Student: The target is ribosomal-protein-L7/L12-serine acetyltransferase from Halobacteria: MPGPVFLKGEQVTLRTVQSEDYEFLARNLNDPQVRHAGYETIRAPVSEEDIATNIESDDCHTFLVCRKGDPVGSASIKDIDLEGSKAELSYWIAPDEQGKGYATGAADLCLTHAFDELGLHKVWARTVGDNVASNRVLEKLDFQQEGVLHDHWYGFGRYVDEYRFGLLRSER

The starting nanobody is: QLQLVESGGGLVQAGGSMRLSCAASRNTVDFIVGWHRQAPGKQRELVAKIYKDETRYADSVKGRFTISRDNTKNTVYLQMNSLKVEDTAVYYCAAFSFREDEMYWGQGTQVTVSS

Here is the predicted structure of the unmutated complex.
Amino acid sequence: MPGPVFLKGEQVTLRTVQSEDYEFLARNLNDPQVRHAGYETIRAPVSEEDIATNIESDDCHTFLVCRKGDPVGSASIKDIDLEGSKAELSYWIAPDEQGKGYATGAADLCLTHAFDELGLHKVWARTVGDNVASNRVLEKLDFQQEGVLHDHWYGFGRYVDEYRFGLLRSER
Amino acid sequence: QLQLVESGGGLVQAGGSMRLSCAASRNTVDFIVGWHRQAPGKQRELVAKIYKDETRYADSVKGRFTISRDNTKNTVYLQMNSLKVEDTAVYYCAAFSFREDEMYWGQGTQVTVSS
């Protein structure tokens, strides 16, 4: 059973994560098409216990992304820094649900949470290597590239750059 | 398959005014339409955007620039007042719709502000 609706959009709904969702989350985070696109390109296998620990973090708000009640991905506002008035946006969509606007819809709802409910000044994001799909999502939401961290991550026999993006509340 | 065509750019003296137009090939009522600019050697940046009746502006242009739309002409305008040399850039029109999940760009129009 998906948890209660937290925020509702036209494309997707953000729901709270329940323990029965841990299997879906773990399965997709272990999928190469998901984990190879992330900034943690070398990652130990993810257990449901690892998911549970992550969900309980007090500086991270993680949501299940749903389409018509069915889970299609996850989105988070994490590293919430109330003193610096900023947080990181993170998201992924299950491989068989990609290309349908769900990532952009989920990210937009997370921005509503960060800016309108938490009152943050800034949301930032990062992408790694040549993650064209994630870069397009950030472009659609008017994020500004703010930096490049050269050879910041190692994965699959090579070093990759990390790209940093920001969005101010006044730019939302 | 939305086409955007910018016009109205050119040379202007610092302190002057200029109006850019972005003509769309079909109505953009449900689109977020915005102006972006790219100065030489810099990355493209948001200048202003409009969605329905809500507008947003980059801090560097707030109070000097005004975005508006005329839905009967499928056109979005950027009125630029009190222009500064640092406003020199190629200005691009962009449109995005969550329904289509596609971002459309114009070809750009040059704005040059001379001191």
């Amino acid at each position: 059973m998906p948890g209660p609706v937290f925020l509702k959009g036209e494309q997707v709904t953000l729901r709270t994560v329940q323990s029965e969702d841990y299997e879906f989350l773990a399965r997709n985070l272990n999928d190469p098409q998901v984990r190879h696109a992330g900034y943690e390109t070398i990652r130990a296998p993810v257990s449901e216990e690892d998911i549970a620990t992550n969900i309980e973090s007090d500086d991270c708000h993680t949501f299940l992304v749903c389409r018509k009640g069915d889970p299609v991905g996850s989105a988070s506002i994490k590293d919430i820094d109330l003193e610096g008035s900023k947080a990181e946006l993170s998201y992924w969509i299950a491989p068989d649900e990609q290309g349908k606007g769900y990532a952009t819809g989920a990210a937009d709802l997370c921005l509503t949470h960060a800016f309108d409910e938490l009152g943050l000044h800034k949301v930032w994001a990062r992408t790694v290597g040549d993650n064209v799909a994630s870069n397009r999502v950030l472009e659609k939401l008017d994020f500004q590239q703010e930096g490049v961290l050269h050879d910041h991550w190692y994965g699959f026999g090579r070093y990759v750059d990390e790209y940093r993006f920001g969005l101010l509340r006044s730019e939302r | 398959q939305l086409q955007l065509v910018e016009s109205g750019g050119g040379l202007v003296q610092a302190g002057g005014s200029m109006r850019l137009s972005c003509a769309a090939s079909r109505n953009t009522v449900d689109f977020i339409v915005g102006w972006h600019r790219q100065a030489p050697g810099k990355q493209r940046e948001l200048v202003a955007k409009i969605y329905k009746d809500e507008t947003r502006y980059a801090d560097s242009v707030k109070g000097r620039f005004t975005i508006s739309r005329d839905n009967t002409k499928n056109t979005v305008y950027l009125q630029m007042n009190s222009l500064k040399v640092e406003d020199t850039a190629v200005y691009y029109c962009a449109a995005f719709s969550f329904r289509e999940d596609e971002m459309y760009w114009g070809q750009g129009t040059q704005v040059t502000v001379s001191s």

Every structure and binding outcome here is a computational prediction, not an assay result.

In the first design, F98L changes a CDR3 residue of the binder (numbered sequentially) that rests against the target's T104, D108 and L141. Does it impair binding?

Tutor: Yes, predicted binding is severely impaired, and no reliable pose emerges. Leucine is still hydrophobic, so this patch probably needs the reach or flat face of the ring. The starting design remains the incumbent, the best so far.

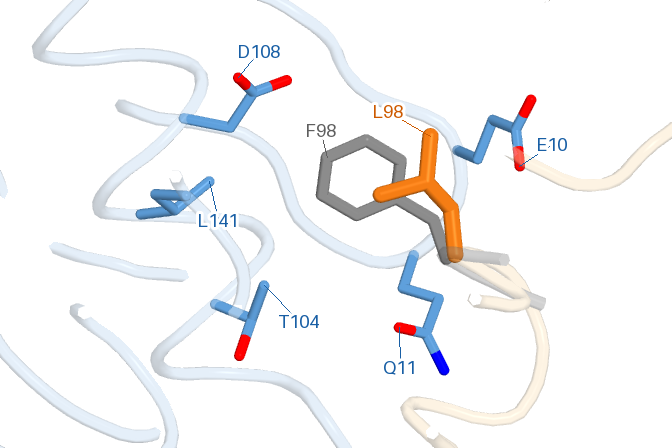
F98L is shown with the old side chain gray, the new one orange, and target residues including T104, D108 and L141 blue. Each close-up shows one of several predicted models, with close polar atoms joined by dashes; the description keeps to bonds found in a majority of the models.

Student: Also in CDR3, F96 touches the target's T104 and K140, while D101 touches target G101, hydrogen-bonds to T104 and K140, and forms a salt bridge with K140. Does F96A with D101K leave predicted affinity intact?

Tutor: No, predicted affinity drops sharply, and the binder cannot be placed with confidence. Alanine removes the ring and lysine may repel target K140, but their effects cannot be separated here.

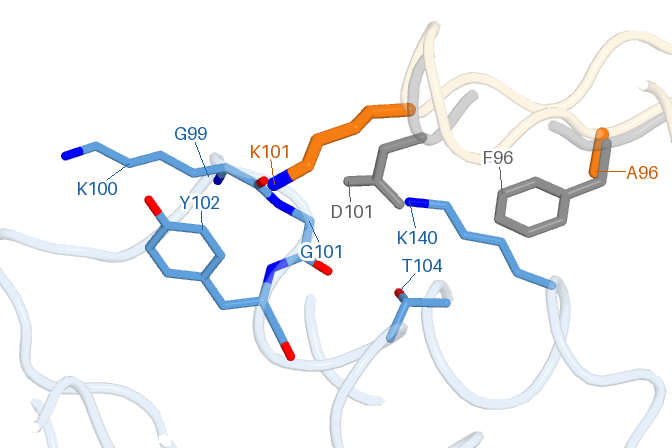
F96A and D101K are overlaid on the earlier pose near target G101, T104 and K140.

Student: Is F96L alone, at that contact with target T104 and K140, a favourable change?

Tutor: No, it is predicted to be highly unfavourable, with no dependable pose. An aromatic ring can lie along the hydrocarbon stretch of a lysine, and leucine may cover that surface poorly.

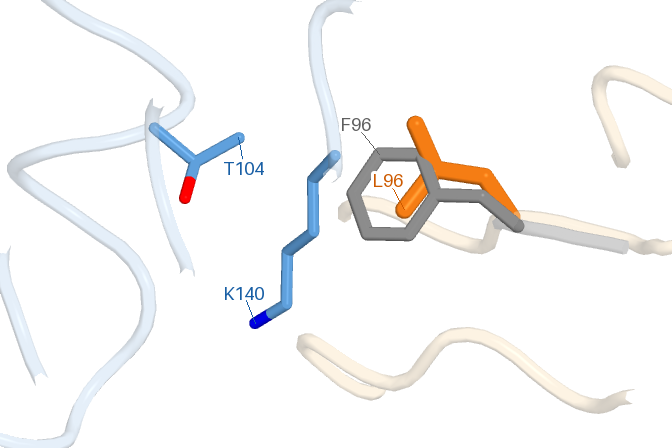
F96L is shown beside target T104 and K140.

Student: K49 in CDR2 pairs with target D142, hydrogen-bonds to the E171 backbone and touches R172. Binder D101 pairs with target K140. Would swapping the incumbent for a design with K49E and D101T improve predicted binding?

Tutor: No, the prediction is a major setback, with the pose unresolved. Neither replacement can keep its salt bridge, and glutamate would face the acidic target D142. Either mutation could be responsible.

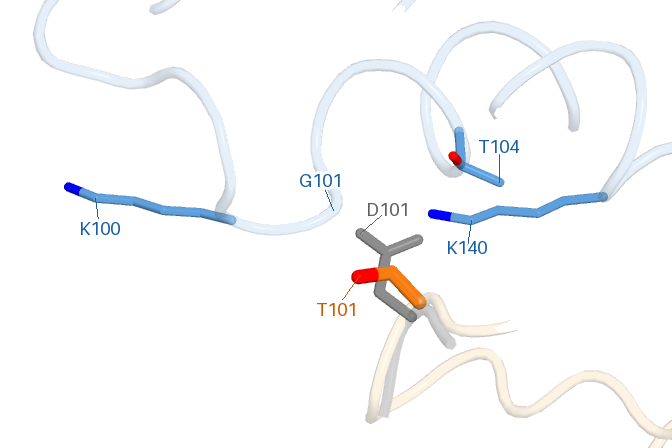
D101T is overlaid on the earlier pose near target G101, T104 and K140.

Student: F98Q replaces the ring against target T104, D108 and L141, and D101Q replaces the acid facing target K140. Would one expect this pair to bind less well than the incumbent?

Tutor: Yes, predicted binding is much weaker, and no trustworthy complex emerges. Glutamine offers neither an aromatic face nor a negative charge, and both losses may contribute.

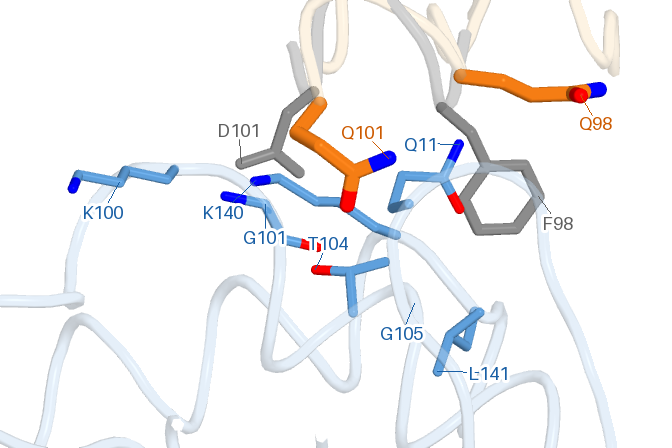
F98Q and D101Q are overlaid on the earlier pose near target T104, K140 and L141.

Student: I32 in CDR1 has no consistent contact with the target, and R99 in CDR3 only grazes target Q11. Does I32R with R99K impair binding?

Tutor: No, it improves predicted binding, and both mutations carry forward in the new incumbent. Binder R32 forms a salt bridge with target D142 and a hydrogen bond to the K140 backbone. Binder K99 still just brushes target Q11, and binder D101 loses its hydrogen bond to target T104. The arginine's new contacts are a plausible explanation, although neither mutation is seen alone.

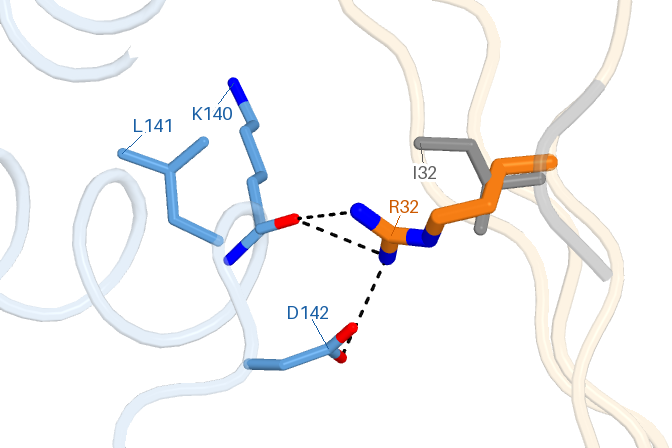
I32R is shown beside target K140, L141 and D142.

Student: Binder R32 now engages target D142 and the K140 backbone. Does R32E leave predicted affinity intact?

Tutor: No, computed affinity falls steeply, leaving no credible pose. Glutamate cannot donate arginine's hydrogen bond, and it would probably be repelled by target D142.

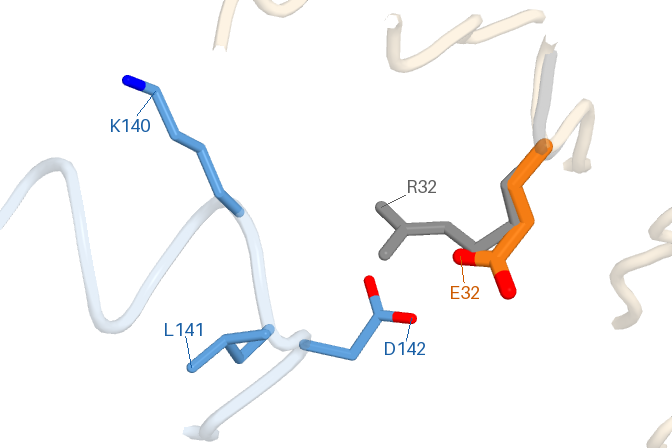
R32E is overlaid on the earlier pose near target K140, L141 and D142.

Student: R32L changes that same partner of target D142, while F98V changes the ring against target T104, D108 and L141. Is the combination favourable?

Tutor: No, it is predicted to be strongly unfavourable, and the binder's placement is uncertain. Leucine cannot form a salt bridge, and valine likely falls short of the surface the ring covers. How the damage divides between them is unknown.

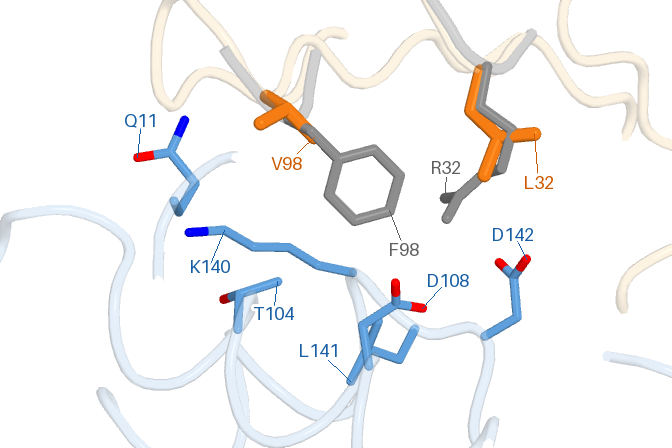
R32L and F98V are overlaid on the earlier pose near target T104, D108, L141 and D142.

Student: M103 in CDR3 lies against target E139 and K140. Would swapping the incumbent for the M103D design be an improvement?

Tutor: No, it is a large predicted setback, without a reliable pose. Aspartate is short, so it probably gives up methionine's packing while bringing negative charge near target E139 and D142.

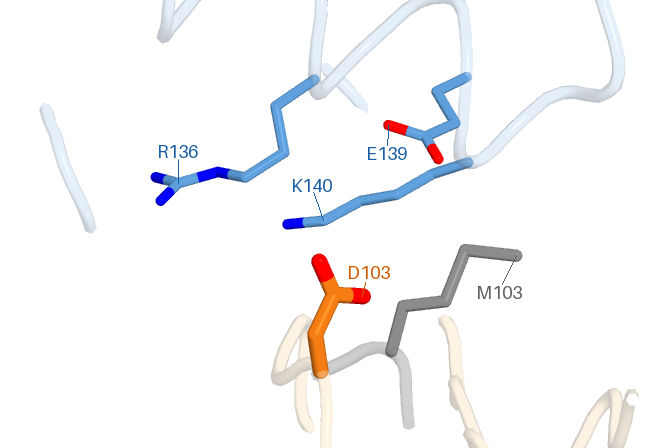
M103D is shown beside target R136, E139 and K140.

Student: Binder F96 rests on target T104 and K140. Is the F96E design expected to bind less well than the incumbent?

Tutor: Yes, predicted binding is far weaker, and no convincing arrangement emerges. An acid might seem a natural partner for target K140, but this position appears to need nonpolar packing, and binder D101 already supplies a countercharge.

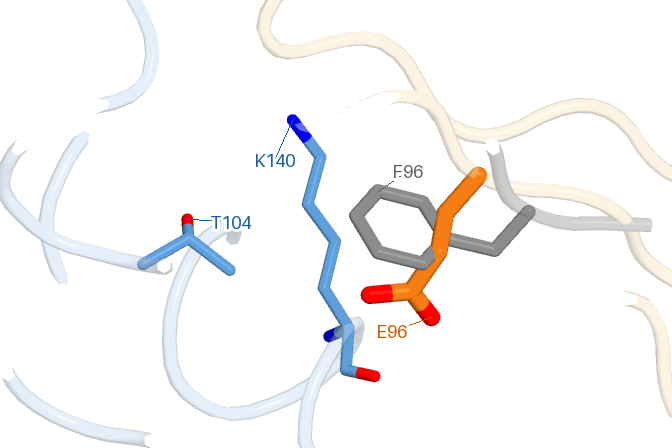
F96E is shown beside target T104 and K140.

Student: Does F96I, at the same contact with target T104 and K140, impair binding?

Tutor: Yes, predicted binding is impaired. Binder I96 still touches target K140 but loses T104, and the backbone of binder K99 gains a hydrogen bond to target Q11. The smaller side chain seems unable to span both of the ring's partners. The contacts do not explain why isoleucine costs less than leucine, though the two are judged against different incumbents.

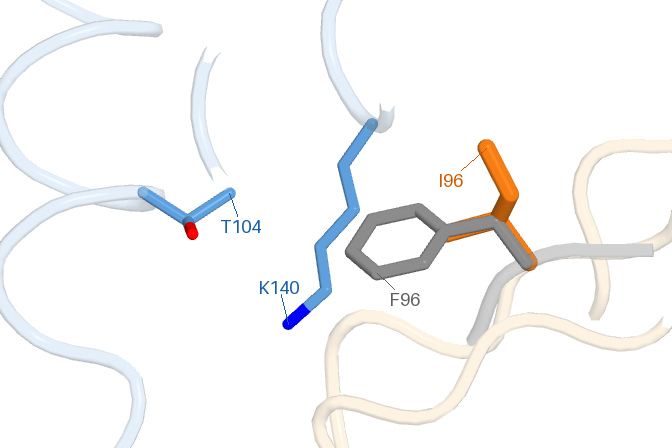
F96I is shown beside target T104 and K140.

Student: Y57 in CDR2 only skims target S170. Binder D101 sits against target G101, hydrogen-bonds to its backbone and pairs with K140. Does Y57N with D101E leave computed affinity intact?

Tutor: No, predicted affinity drops a long way, and the pose is in doubt. Glutamate keeps the charge, so its extra length may spoil the fit, but an effect of Y57N cannot be excluded.

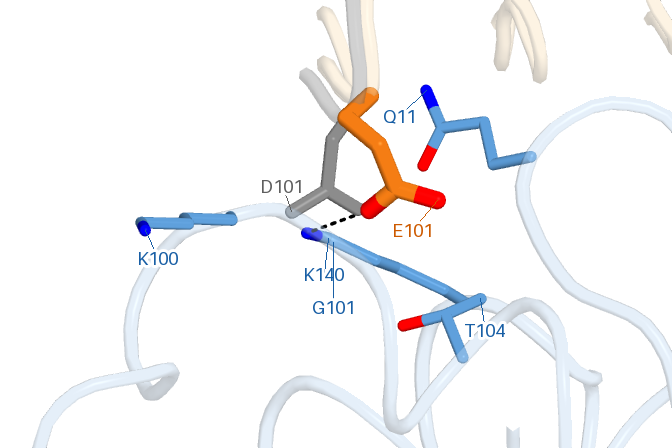
D101E is shown beside target G101, T104 and K140.

Student: Binder F98 covers target T104, D108 and L141, and binder M103 touches target E139 and K140. Is F98S with M103R a favourable change?

Tutor: No, it is predicted to be unfavourable. Binder S98 merely grazes target E10 and Q11. Binder R103 rests on target K140, hydrogen-bonds to the E139 and K140 backbones and forms a salt bridge with D142, which also gains a hydrogen bond from binder H36. Binder R32 leaves target K140 and D142 to pair with D108, close to the like charge of R172. The new polar contacts may partly offset losing the ring, though this design isolates neither effect.

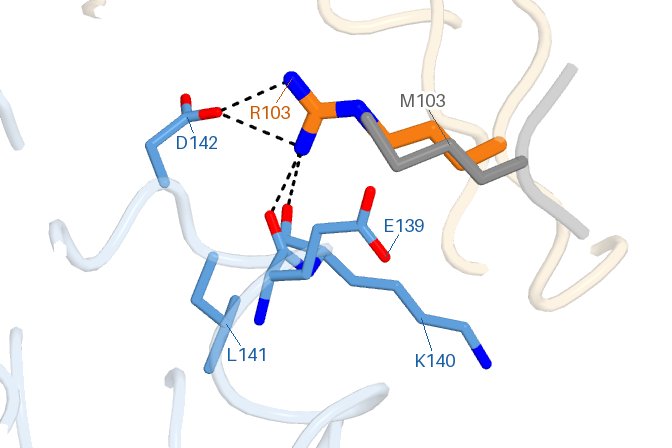
M103R is shown beside target E139, K140 and D142.

Student: D101Q alone changes the binder residue that holds target G101 and K140. Would swapping the incumbent for that design improve modelled binding?

Tutor: No, a severe setback is predicted, with no dependable pose. This time the loss belongs to position 101 alone. Glutamine can still form hydrogen bonds, which suggests that aspartate's charge, its short length or both are important.

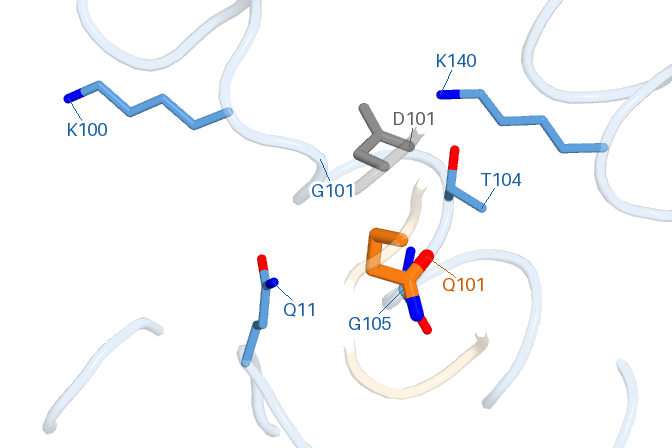
D101Q is shown beside target G101, T104 and K140.

Student: Would one expect M103Y, replacing the methionine against target E139 and K140, to bind less well than the incumbent?

Tutor: Yes, it is predicted to bind less well. Tyrosine keeps both packing partners and adds a hydrogen bond to target D142, so the contacts do not account for the decline. An extra hydrogen bond does not guarantee a better design.

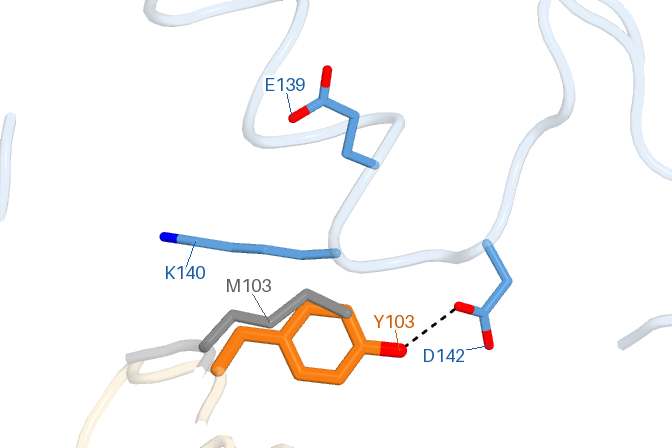
M103Y is shown beside target E139, K140 and D142.

Student: Binder R32 engages target D142 and the K140 backbone, while binder M103 lies along target E139 and K140. Does R32H with M103E impair binding?

Tutor: Yes, modelled binding is badly impaired, and the complex cannot be placed reliably. Histidine is shorter than arginine and mostly neutral, while glutamate brings another acid toward target E139 and D142. Both plausibly worsen the charge match.

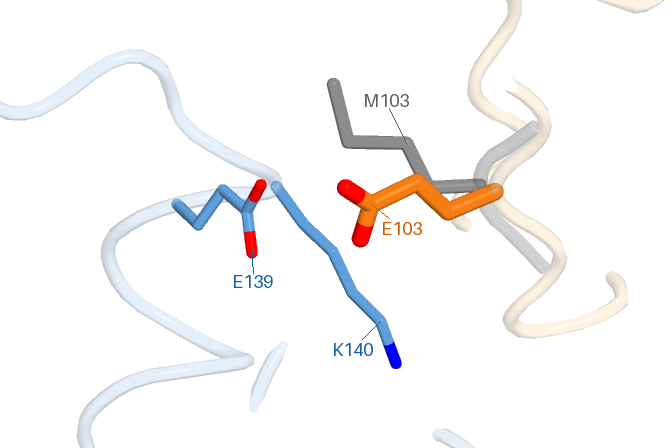
M103E is overlaid on the earlier pose near target E139 and K140.

Student: Does M103K, at that same contact with target E139 and K140, leave computed affinity intact?

Tutor: Predicted affinity actually increases, and this design becomes the incumbent. Binder K103 keeps the packing against target E139 and K140, adding a hydrogen bond to the E139 backbone and a salt bridge with D142. Binder R32 trades target K140 and D142 for a salt bridge with D108, near the positive R172, and binder F98 gains contact with target G105. Lysine's flexible chain probably stands in for methionine while its charged tip suits the acidic surroundings.

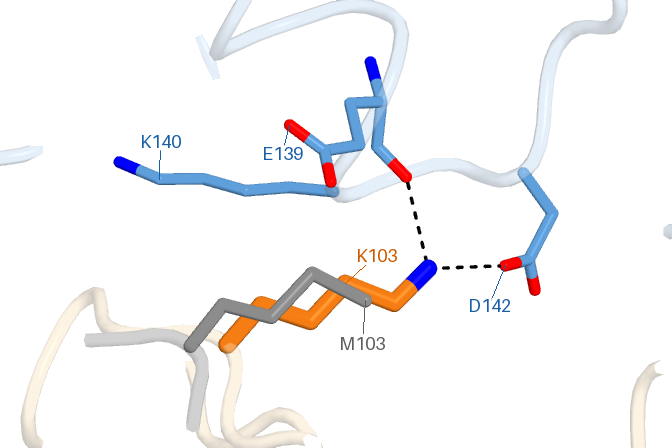
M103K is shown beside target E139, K140 and D142.

Student: In this incumbent, binder Y57 scarcely reaches target S170, and binder D101 hydrogen-bonds to target G101 and K140 and forms a salt bridge with the latter. Is Y57I with D101H favourable?

Tutor: No, it is predicted to be very unfavourable. Binder I57 still only skims target S170. Binder H101 keeps both hydrogen bonds and touches target Q11, G101, T104 and G105, but loses the salt bridge. Binder E102 pairs with target K140 instead, and the binder's K99 backbone bonds to target Q11. Meanwhile, packing is lost between binder F98 and target T104 and G105, and between binder R56 and target R172. Histidine may crowd the neighbouring ring as well as removing a charge, though Y57I could contribute.

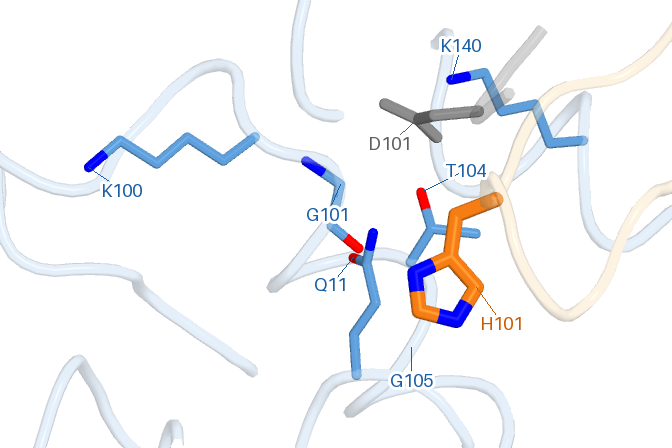
D101H is shown beside target Q11, G101, T104, G105 and K140.

Student: Which design is best overall?

Tutor: The one carrying I32R, R99K and M103K, which has a confidently modelled interface and is predicted to bind far better than the start: QLQLVESGGGLVQAGGSMRLSCAASRNTVDFRVGWHRQAPGKQRELVAKIYKDETRYADSVKGRFTISRDNTKNTVYLQMNSLKVEDTAVYYCAAFSFKEDEKYWGQGTQVTVSS

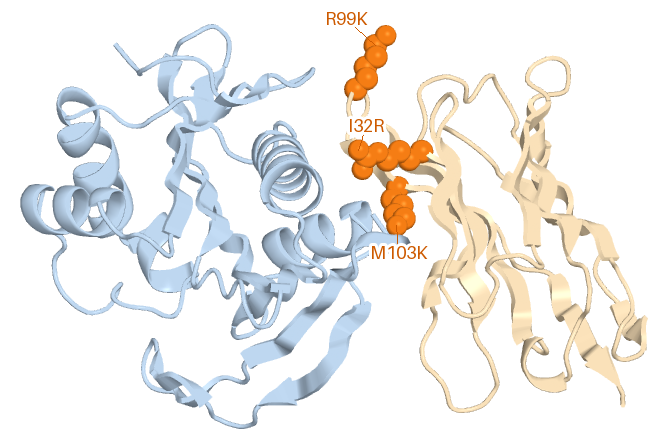
The final complex is shown with the target pale blue, the binder pale orange, and the side chains changed by I32R, R99K and M103K as orange spheres.

Student: What does this target want from a binder?

Tutor: The predictions favour phenylalanine at binder positions 96 and 98, the first against target T104 and K140, the second against target T104, G105, D108 and L141. They favour aspartate at 101, facing target G101 and K140. They also favour long, positive side chains near the target's acids: binder K103 and K49 at D142, and binder R32 at D108, although K49 is only changed as part of a pair.

Around that core, binder Q43 and R44 meet the target strand at Q144 and Q145, while binder L46, R56 and W105 contact target E171, R172 and E139 respectively. No design here varies these positions.

The predictions argue against shrinking either ring, even to another hydrophobic residue, against acids at 32, 96 or 103, and against tyrosine at 103. Every design that replaces D101 is also predicted to bind much less well, so added positive charge appears useful only where it has an acidic partner on the target and leaves the packing in place.